# Side-chain mutants of a two-helix minibinder against the death on curing protein

The binder covered a mixed surface of its target, the bacterial death on curing protein: one helix rich in acidic residues, a second lined with nonpolar ones, and the loops around them. The target belongs to a toxin–antitoxin system.

Target sequence: MTPDFLSLAEVLEIHRDQIERYGGRPGIRDLGLVQSALAMPAAGFGGRYLHGDLFEMAAAYLFHIVRNHPFVDGNKRTGAVAALVFLSLNGMEIEAGEDMFEQTVRAVSEGKMDNSSIAEFFREHFAG

On this surface, the acidic groups were Asp4, Glu10, Glu13, Asp17 and Glu20, interrupted by Arg16 and Arg21. The nonpolar strip ran through Val81, Leu84, Val85 and Leu89, with Glu93 and Phe101 near its edge. Every structure and binding outcome described here was generated by a prediction model, not measured in a laboratory.

The starting binder was a 63-residue chain with two helices, a short leading segment and a closing loop. The model could not place it reliably on the target, so its first contacts were unknown. Each mutant was compared with the best design up to that point, called the template.

Starting binder sequence: MELTLEEQMEIILENGGFSLYNKLKKKYAARGIDIDSEEDSPKEAFRKLLDRVMKGYPKFFAR

Folding the sequences together gives this model.
């Protein structure tokens, strides 16, 4: 299986779109931190992915974008959209309640959830 | 500093970038994303994908 990973260009467009629609200051605080976050979903050793399934890979987008804080504004929204886009591109749909989804993203930004916990959240709410 | 998706695509298209454009259209079409118009740019096709995934969480993303 070869997942459809997001490109740098796609993630930058997610960020630009979120700022355009919902406000905040545009800009990349640290491009290296964007690139670092985007390397994690596909990270691997010895020809194997570090993350064992699509939910762990999606969680890596959310976790590392939010925690690395690479943009001036919109890091939580960008991380959330990136995770959802990745899952959708790979045939997975998540049906979580909006409040629970927001609480999860907030918990990530507050350092209260790790990659495994986020992945389990996605698994629990996988619609199909 | 990196260029935006639109700026990158403009440079690629000016330099024979139909391959990237077609790759993005195929990527999104294979996932059932509706990119019917041949006039849709890769940016417009990606925007439709964003609309689709955000549809389930309108209040979250409207914040």
């Amino acid at each position: 299986m070869t997942p459809d990973f997001l490109s740098l260009a796609e993630v930058l467009e997610i960020h630009r779109d979120q700022i355009e629609r919902y406000g905040g200051r545009p800009g990349i605080r640290d491009l290296g931190l964007v690139q670092s976050a985007l390397a994690m979903p596909a990270a691997g050793f010895g020809g194997r992915y570090l993350h064992g399934d699509l939910f762990e890979m999606a969680a890596a987008y959310l976790f590392h974008i939010v925690r690395n804080h690479p943009f001036v504004d919109g890091n939580k929204r960008t991380g959330a959209v990136a995770a959802l886009v990745f899952l959708s591109l790979n045939g997975m749909e998540i049906e979580a309640g909006e409040d629970m989804f927001e609480q999860t993203v907030r918990a990530v930004s507050e350092g209260k959830m790790d990659n495994s916990s986020i992945a389990e959240f996605f698994r629990e709410h996988f619609a199909g | 500093m990196e260029l935006t998706l639109e700026e990158q695509m403009e440079i690629i298209l000016e330099n024979g970038g139909f391959s990237l454009y077609n790759k993005l259209k195929k990527k999104y079409a294979a996932r059932g994303i509706d990119i019917d118009s041949e006039e849709d740019s890769p940016k417009e096709a990606f925007r439709k994908l964003l609309d689709r995934v955000m549809k389930g969480y309108p209040k979250f993303f409207a914040r």

Mutant 1. Three mutations were made together: phenylalanine in place of Arg31 near the end of the first helix, and methionine in place of Leu49 and glutamate in place of Asp51 in the second. The predicted effect was neutral, and the template was kept. Neither binder was placed reliably, so no contact could be assigned to these positions. The changes removed a positive charge at position 31 but kept the nonpolar character of position 49 and the negative charge of position 51. The contacts offer no explanation for the result.

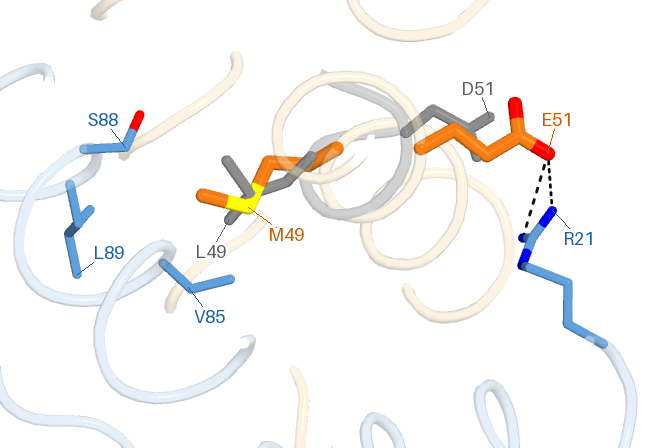
Close-up of methionine in place of Leu49 and glutamate in place of Asp51, with the old side chains in gray, the new ones in orange and target residues Arg21, Val85, Ser88 and Leu89 in blue. These views use one predicted model apiece and draw its polar contacts as dashes; the text follows the consensus of the predictions, so the two can differ.

Mutant 2. Methionine was tested alone in place of Tyr28, on the first helix. The predicted effect was again neutral, and the template did not change. The mutation exchanged an aromatic ring with a hydroxyl group for a flexible nonpolar chain. With no dependable placement before or after, the model gave no evidence of what either side chain did at the target.

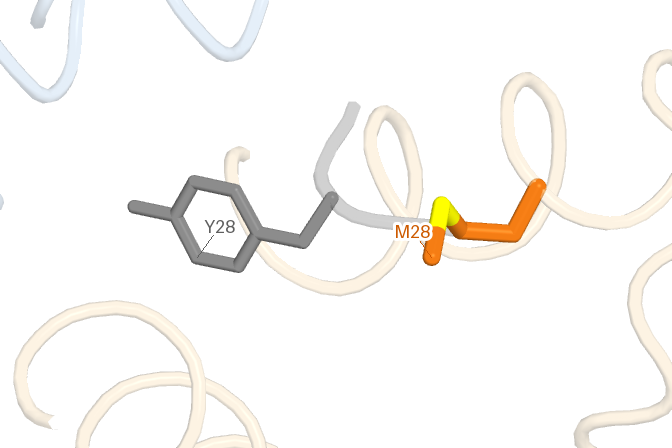
Close-up of methionine in place of Tyr28, with no target residue close enough to be drawn.

Mutant 3. Tyrosine was placed alone in place of Leu13, in the first half of the first helix. The predicted effect was positive, and this mutant became the template. Tyr13 itself made no lasting contact with the target in the model, and the earlier role of Leu13 was unknown. Because the mutation was made alone, the gain belongs to it, but the contacts do not show how it arose.

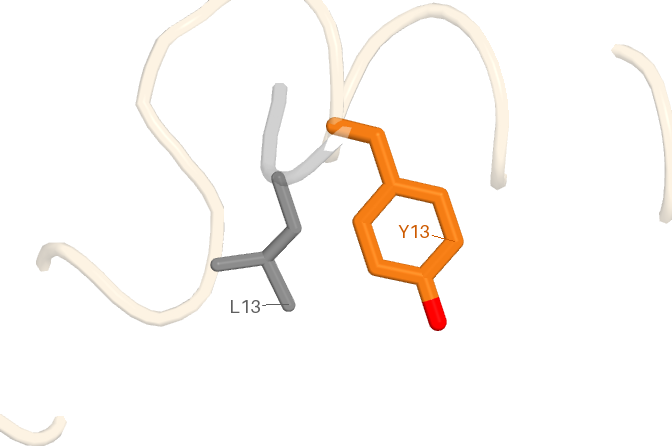
Close-up of tyrosine in place of Leu13, with no target residue close enough to be drawn.

Mutant 4. This mutant combined asparagine in place of Leu3 in the leading segment, isoleucine in place of Leu50 on the second helix, and glutamate in place of Phe61 in the closing loop. The predicted effect was negative, and the template stood. In the template, Leu3 had lain against target Ile28 and Leu31 and paired with Ile28 backbone to backbone; Asn3 kept neither contact. Ile50 still touched target Asp17 and added Ile14. Phe61 had rested on target Tyr22, Arg77 and Val81, whereas Glu61 came near Glu102. That meeting of like charges may have contributed, although the whole binder also shifted and the three mutations cannot be separated.

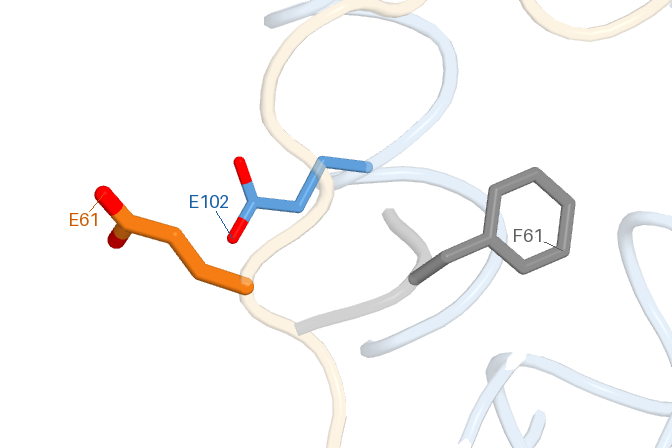
Close-up of glutamate in place of Phe61, with target residue Glu102 drawn.

Mutant 5. Arginine in place of Gly17 on the first helix was joined by tryptophan in place of Phe60 and leucine in place of Phe61, both in the closing loop. The predicted effect was strongly positive, and the mutant was adopted as the template. Gly17 had made no lasting contact; Arg17 formed a salt bridge with target Glu13, though it also sat near the like-charged Arg16. Trp60 kept Glu102 and Val105 and gained Glu98 and Phe101, giving up Ala80. Leu61 retained Arg77, gained a hydrogen bond from its own backbone to that residue, and lost Tyr22 and Val81. The new salt bridge probably helped by matching opposite charges, but the credit must be shared among the three mutations.

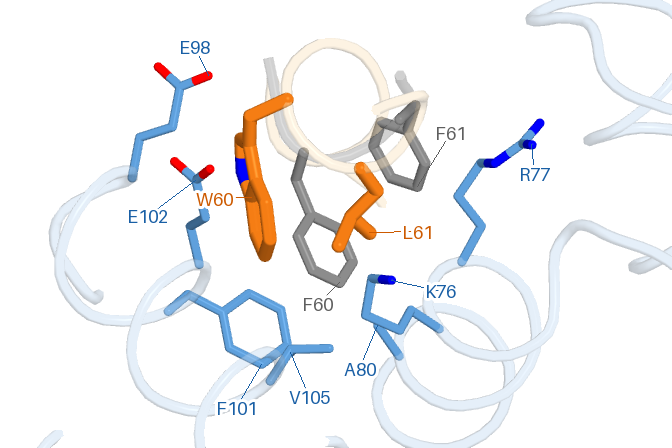
Close-up of tryptophan in place of Phe60 and leucine in place of Phe61, with target residues Lys76, Arg77, Ala80, Glu98, Phe101, Glu102 and Val105 drawn.

Mutant 6. Arginine in place of Lys23, histidine in place of Leu50 and arginine in place of Trp60 were introduced together. A strongly negative effect was predicted, and the template was retained. Arg23 preserved the salt bridges to target Asp4 and Glu10 and the hydrogen bond to the backbone of Phe5. His50 exchanged contact with Asp17 for a hydrogen bond to Gln18 and contact with Arg21. Arg60 gained salt bridges with Asp99 and Glu102 but no longer touched Phe101 or Val105. Its charge may not have made up for the lost aromatic surface. Elsewhere, the salt bridge from binder Arg17 to target Glu13 also disappeared.

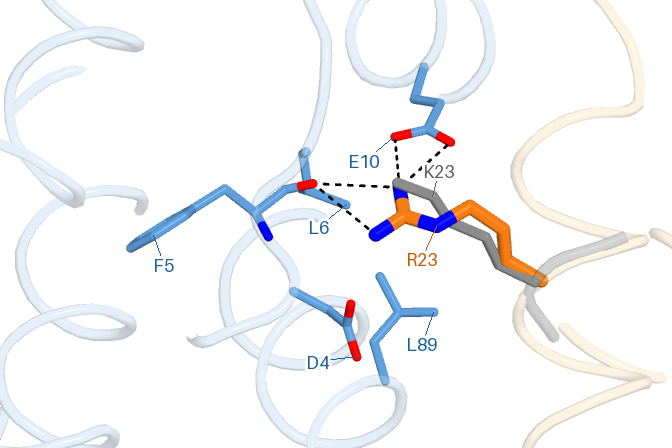
Close-up of arginine in place of Lys23, with target residues Asp4, Phe5, Leu6, Glu10 and Leu89 drawn.

Mutant 7. The mutations were arginine in place of binder Glu10, glutamate in place of Lys23, and isoleucine in place of Ala62. Their combined predicted effect was strongly negative, so the template was unchanged. Binder Glu10 had formed a salt bridge with target Arg16, and Lys23 had bridged target Asp4 and Glu10. Ala62 had made only marginal contact with Tyr22 and Arg77. The mutant could no longer be placed reliably. Both charge reversals would set like charges against each other in the template's arrangement, a likely source of the loss.

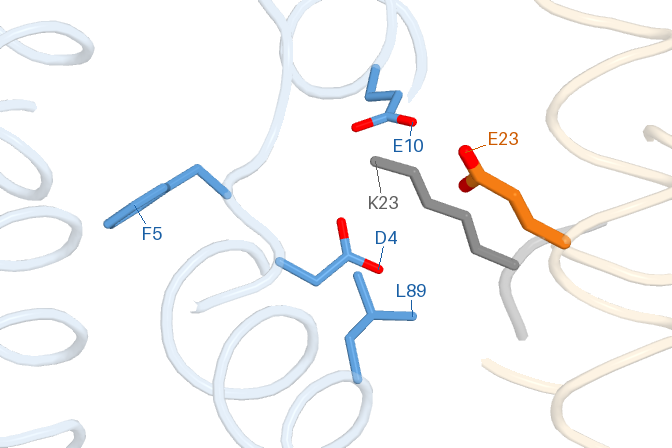
Close-up of glutamate in place of Lys23, with target residues Asp4, Phe5, Glu10 and Leu89 drawn.

Mutant 8. Methionine replaced three residues at once: Ile12 on the first helix, Val53 on the second and Tyr57 in the closing loop. The predicted effect was strongly negative, and the template was kept. Ile12 had touched target Ala9, while Val53 had lain against Leu84, Val85 and Ser88. Tyr57 had contacted Leu84, Glu98 and Phe101, and its side chain had made a hydrogen bond to the backbone of Ala96. A methionine side chain cannot supply that bond, which may be part of the reason. Reliable placement was lost, so the three effects cannot be told apart.

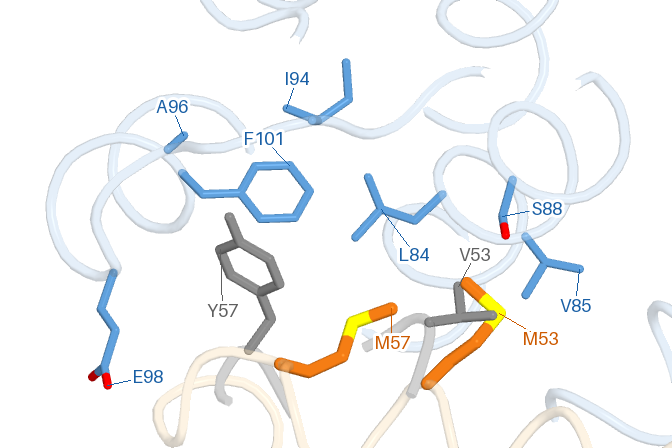
Close-up of methionine in place of Val53 and Tyr57, with target residues Leu84, Val85, Ser88, Ile94, Ala96, Glu98 and Phe101 drawn.

Mutant 9. Isoleucine in place of both Leu20 and Leu24, on the first helix, was combined with phenylalanine in place of Leu50 on the second. The predicted effect was negative, leaving the template as it was. Leu20 had reached target Glu10, Ile14 and Val85; Ile20 lost Val85. Ile24 had only a slight contact with Leu89, weaker than that of Leu24. Phe50 left Asp17 for Val81 and Val85. The altered shape of the nonpolar side chains may have disturbed the fit, since binder Val53 also lost Leu84 and Ser88, and Arg31 lost its salt bridge with Glu93.

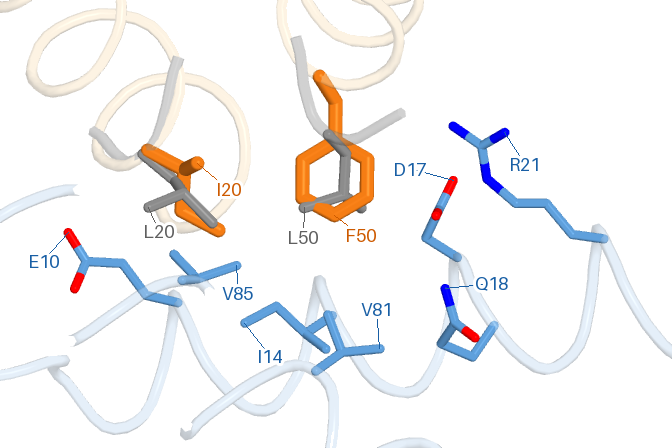
Close-up of isoleucine in place of Leu20 and phenylalanine in place of Leu50, with target residues Glu10, Ile14, Asp17, Gln18, Arg21, Val81 and Val85 drawn.

Mutant 10. Arginine in place of Leu20, glutamine in place of Arg47 and alanine in place of Val53 made up this mutant. The predicted effect was strongly negative, and the template remained. Arg20 formed salt bridges with target Asp4 and Glu10 but gave up the nonpolar contacts of Leu20. Arg47 had bridged Asp17 and Glu20, whereas Gln47 made only a hydrogen bond to Glu13. The smaller Ala53 kept Leu84 and Val85 but not Ser88. Losing the charge at position 47 probably weakened the hold on the acidic helix, although the binder also shifted as a whole.

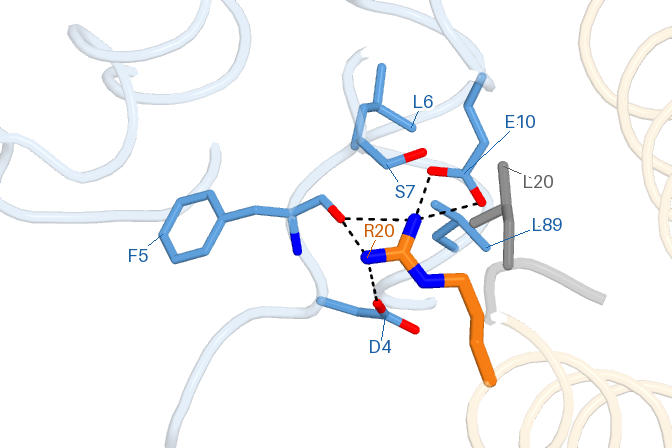
Close-up of arginine in place of Leu20, with target residues Asp4, Phe5, Leu6, Ser7, Glu10 and Leu89 drawn.

Mutant 11. Phenylalanine in place of Leu24 was tested with arginine in place of Val53 and isoleucine in place of Lys55. The predicted effect was negative, and the template was not replaced. Phe24 kept target Leu89 and added Val85 and Ser88. Arg53 gained a salt bridge with Glu93 but lost the nonpolar contacts of Val53 with Leu84, Val85 and Ser88. Lys55 had held the same Glu93, and uncharged Ile55 made no lasting contact. The new charge at position 53 may have been a poor exchange for its nonpolar contacts. Salt bridges from binder Arg31 and Lys43 were also lost.

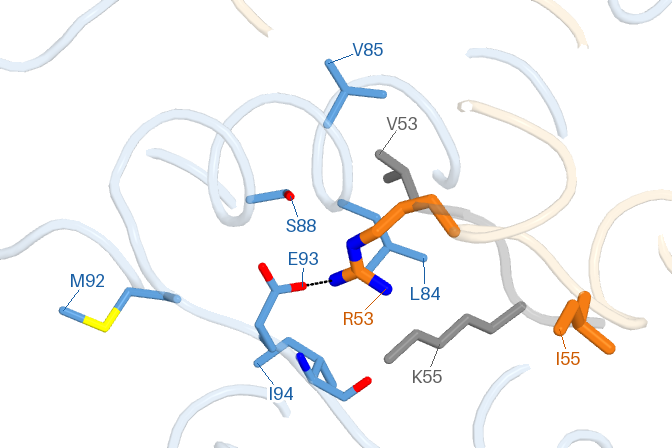
Close-up of arginine in place of Val53 and isoleucine in place of Lys55, with target residues Leu84, Val85, Ser88, Met92, Glu93 and Ile94 drawn.

Mutant 12. Phenylalanine replaced binder Glu10, Tyr13 and Leu50 together. The predicted effect was strongly negative, and the template stayed in place. Binder Glu10 had formed a salt bridge with target Arg16, Tyr13 had lain against Leu12 and Arg16, and Leu50 had touched Asp17. The mutant could not be placed reliably. Phenylalanine carries no charge, so the loss of the Glu10 salt bridge is one plausible cause, but the grouped mutations leave the shares unknown.

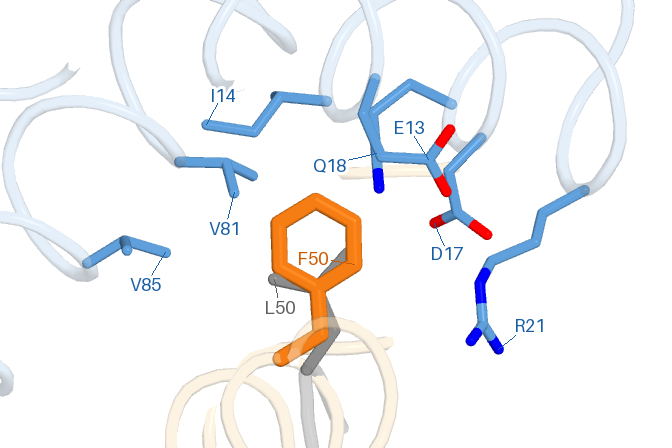
Close-up of phenylalanine in place of Leu50, with target residues Glu13, Ile14, Asp17, Gln18, Arg21, Val81 and Val85 drawn.

Mutant 13. Arginine in place of Ser19 and alanine in place of Lys27, both on the first helix, were combined with lysine in place of Ala62 in the closing loop. The predicted effect was positive, and this mutant became the template. Ser19 had made a hydrogen bond to target Glu10; Arg19 formed a salt bridge with it instead. Ala27 still touched Leu89, and Lys62 had the same marginal contact with Tyr22 and Arg77 as Ala62. The opposite charges at position 19 probably favored the change, though the other two mutations may have contributed. Binder Arg31 also gained a hydrogen bond to the backbone of Ser88.

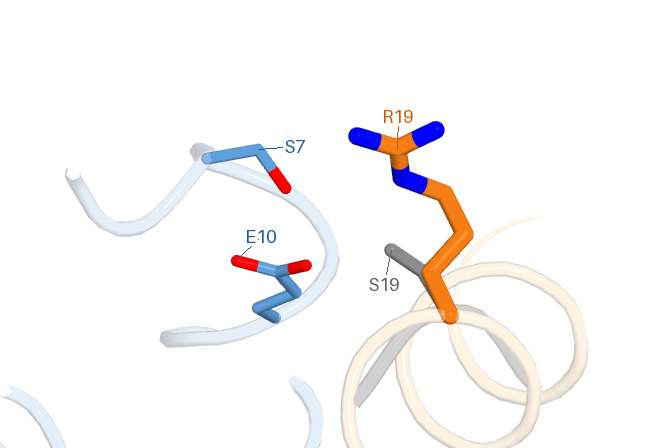
Close-up of arginine in place of Ser19, with target residues Ser7 and Glu10 drawn.

Mutant 14. Methionine in place of Lys23 was made together with serine in place of Lys43 and lysine in place of Arg47. The predicted effect was negative, and the template was retained. Met23 kept target Leu89 but lost the salt bridges with Asp4 and Glu10 and the hydrogen bond to the backbone of Phe5. Ser43 lost the salt bridge that Lys43 had made with Glu20. Lys47, by contrast, still bridged Asp17 and Glu20. Removing two positive charges that faced acidic residues is the likeliest reason for the decline.

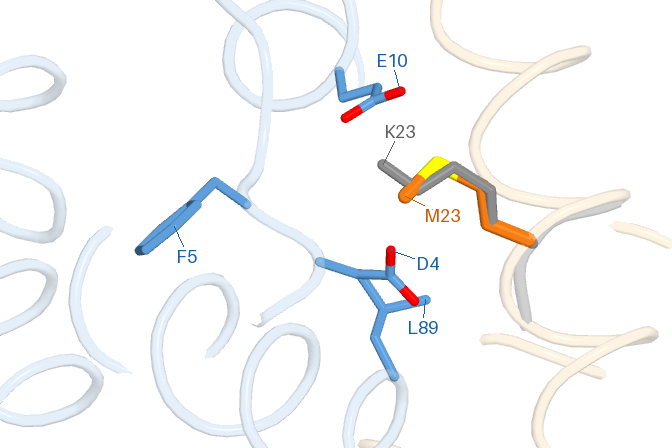
Close-up of methionine in place of Lys23, with target residues Asp4, Phe5, Glu10 and Leu89 drawn.

Mutant 15. In the closing loop, arginine took the place of Tyr57, serine that of Pro58 and alanine that of Arg63. The predicted effect was neutral, and the template was unchanged. Arg57 kept target Leu84, Glu98 and Phe101, and its side chain made hydrogen bonds to the backbones of Ile94 and Ala96. Neither Pro58 nor Ser58 made a lasting contact, and Ala63 lost only the slight touch of Arg63 on Arg77. The preserved contacts at position 57 are consistent with the unchanged outcome.

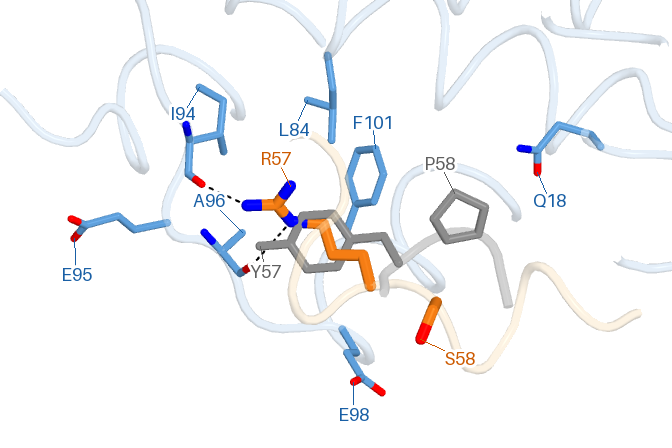
Close-up of arginine in place of Tyr57 and serine in place of Pro58, with target residues Gln18, Leu84, Ile94, Glu95, Ala96, Glu98 and Phe101 drawn.

Mutant 16. Alanine in place of Gly16, tryptophan in place of Leu20 and methionine in place of Leu61 were introduced together. The predicted effect was strongly negative, and the template was kept. Gly16 had lightly touched target Ala9, Glu10 and Glu13. Leu20 had been in contact with Glu10, Ile14, Val85 and Leu89, and Leu61 had met Arg77 through both its side chain and its backbone. Reliable placement was lost. Tryptophan is much larger than leucine and may have been too bulky for position 20, but the other mutations could also have played a part.

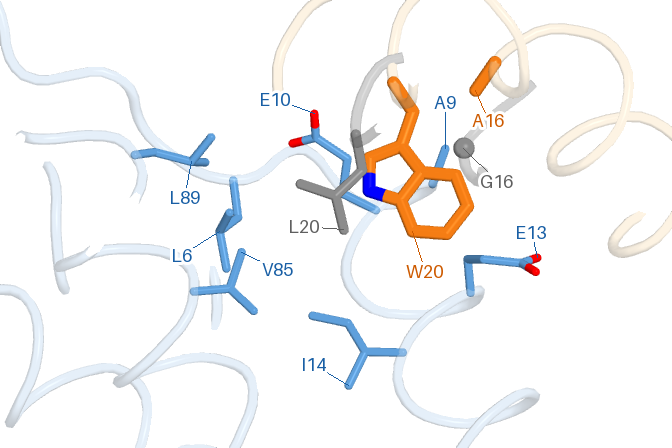
Close-up of tryptophan in place of Leu20 and alanine in place of Gly16, with target residues Leu6, Ala9, Glu10, Glu13, Ile14, Val85 and Leu89 drawn.

Mutant 17. Glycine was tested alone in place of Lys59, in the closing loop. The predicted effect was neutral, and the template remained. Neither Lys59 nor Gly59 made a lasting contact with the target, so removing the whole charged side chain cost nothing at the modelled interface.

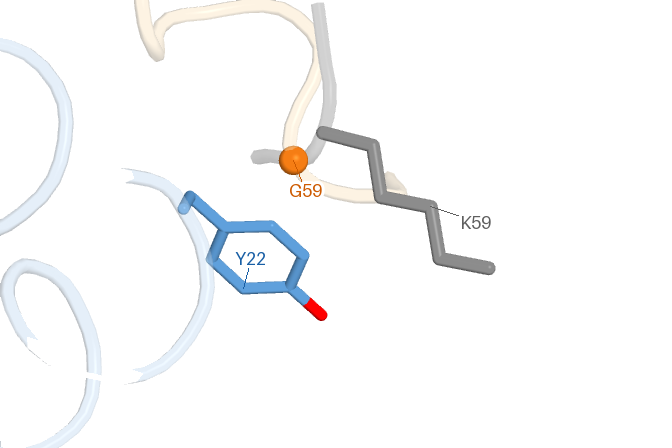
Close-up of glycine in place of Lys59, with target residue Tyr22 drawn.

Mutant 18. Arginine was placed alone in place of Lys23, on the first helix. The predicted effect was neutral, and the template did not change. Arg23 kept the salt bridge with target Glu10, the hydrogen bond to the backbone of Phe5 and contact with Leu89, but lost the salt bridge with Asp4. The retained positive charge probably accounts for the similar result.

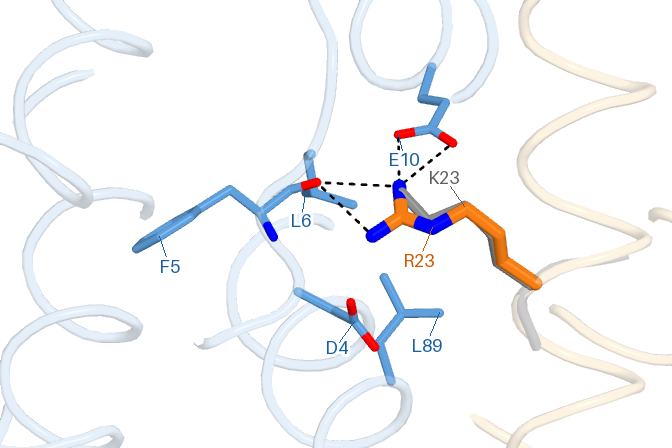
Close-up of arginine in place of Lys23, with target residues Asp4, Phe5, Leu6, Glu10 and Leu89 drawn.

Mutant 19. Glutamate in place of Tyr13, aspartate in place of Leu20 and tryptophan in place of Tyr28 were combined on the first helix. The predicted effect was strongly negative, and the template was retained. Glu13 lost the contacts of Tyr13 with target Leu12 and Arg16. Asp20 lost all those of Leu20 with Glu10, Ile14, Val85 and Leu89. Trp28 did gain contact with Leu89. A charged side chain was probably unsuited to the nonpolar site at position 20, but the binder also shifted, and its salt bridge from Glu10 to target Arg16 was lost.

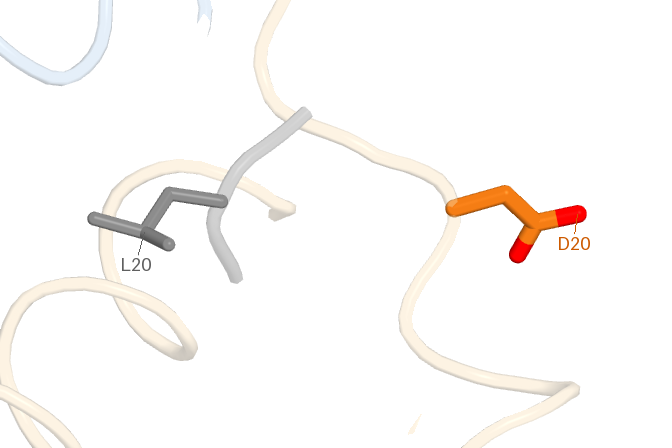
Close-up of aspartate in place of Leu20, with no target residue close enough to be drawn.

Mutant 13 was therefore the best design overall, with a predicted effect strongly positive relative to the starting binder. It carried Tyr13, Arg17, Arg19, Ala27, Trp60, Leu61 and Lys62, and the model placed it on the target with confidence.

Final binder sequence: MELTLEEQMEIIYENGRFRLYNKLKKAYAARGIDIDSEEDSPKEAFRKLLDRVMKGYPKWLKR

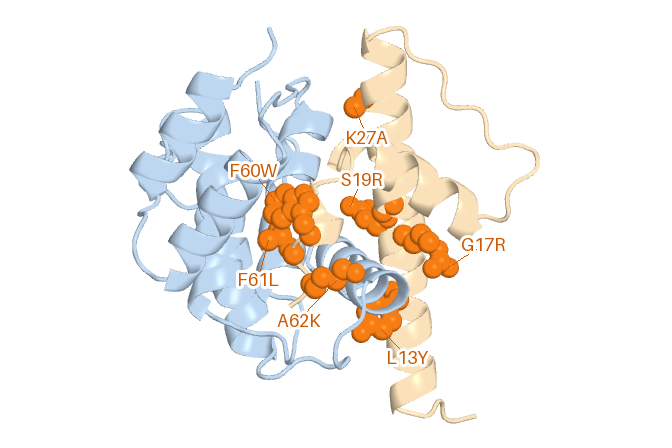
The whole final complex, with the target in pale blue, the binder in pale orange and the side chains that differ from the start shown as orange spheres.

What this target wants from a binder, according to the predictions, is positive charge facing its acidic helix and compact nonpolar side chains along the neighboring strip. Binder positions 17, 19, 23, 43 and 47 carried the charge, meeting target Glu13, Glu10, Asp4, Glu20 and Asp17. At position 23, lysine and arginine were interchangeable when tested alone, while glutamate and methionine appeared only in mutants with negative effects. Arginine at 17 and 19 arrived in favorable groups, so its separate value is likely but unproven. Binder Glu10 offered the opposite match, to target Arg16, and both groups that replaced it did worse.

Leucine was favored at position 20: isoleucine, arginine, tryptophan and aspartate all came in mutants with negative effects. Valine at 53 followed the same pattern against methionine, alanine and arginine, as did leucine at 50 against isoleucine, histidine and phenylalanine. All of these were grouped mutations, so the preferences remain provisional. Tyrosine at 13 had the clearest support, having improved the prediction alone, though for reasons the contacts did not reveal.

In the closing loop, the predictions favored a broad aromatic side chain at 60, with leucine beside it at 61. Position 57 accepted tyrosine or arginine, both able to make a hydrogen bond to the backbone of target Ala96. Position 59 tolerated the loss of its side chain and could be varied for other purposes. The changes to avoid are negative charge facing the acidic helix, charge or excess bulk at position 20, and the exchange of nonpolar contacts for a new salt bridge, which did not rescue the groups containing Arg20, Arg53 or Arg60.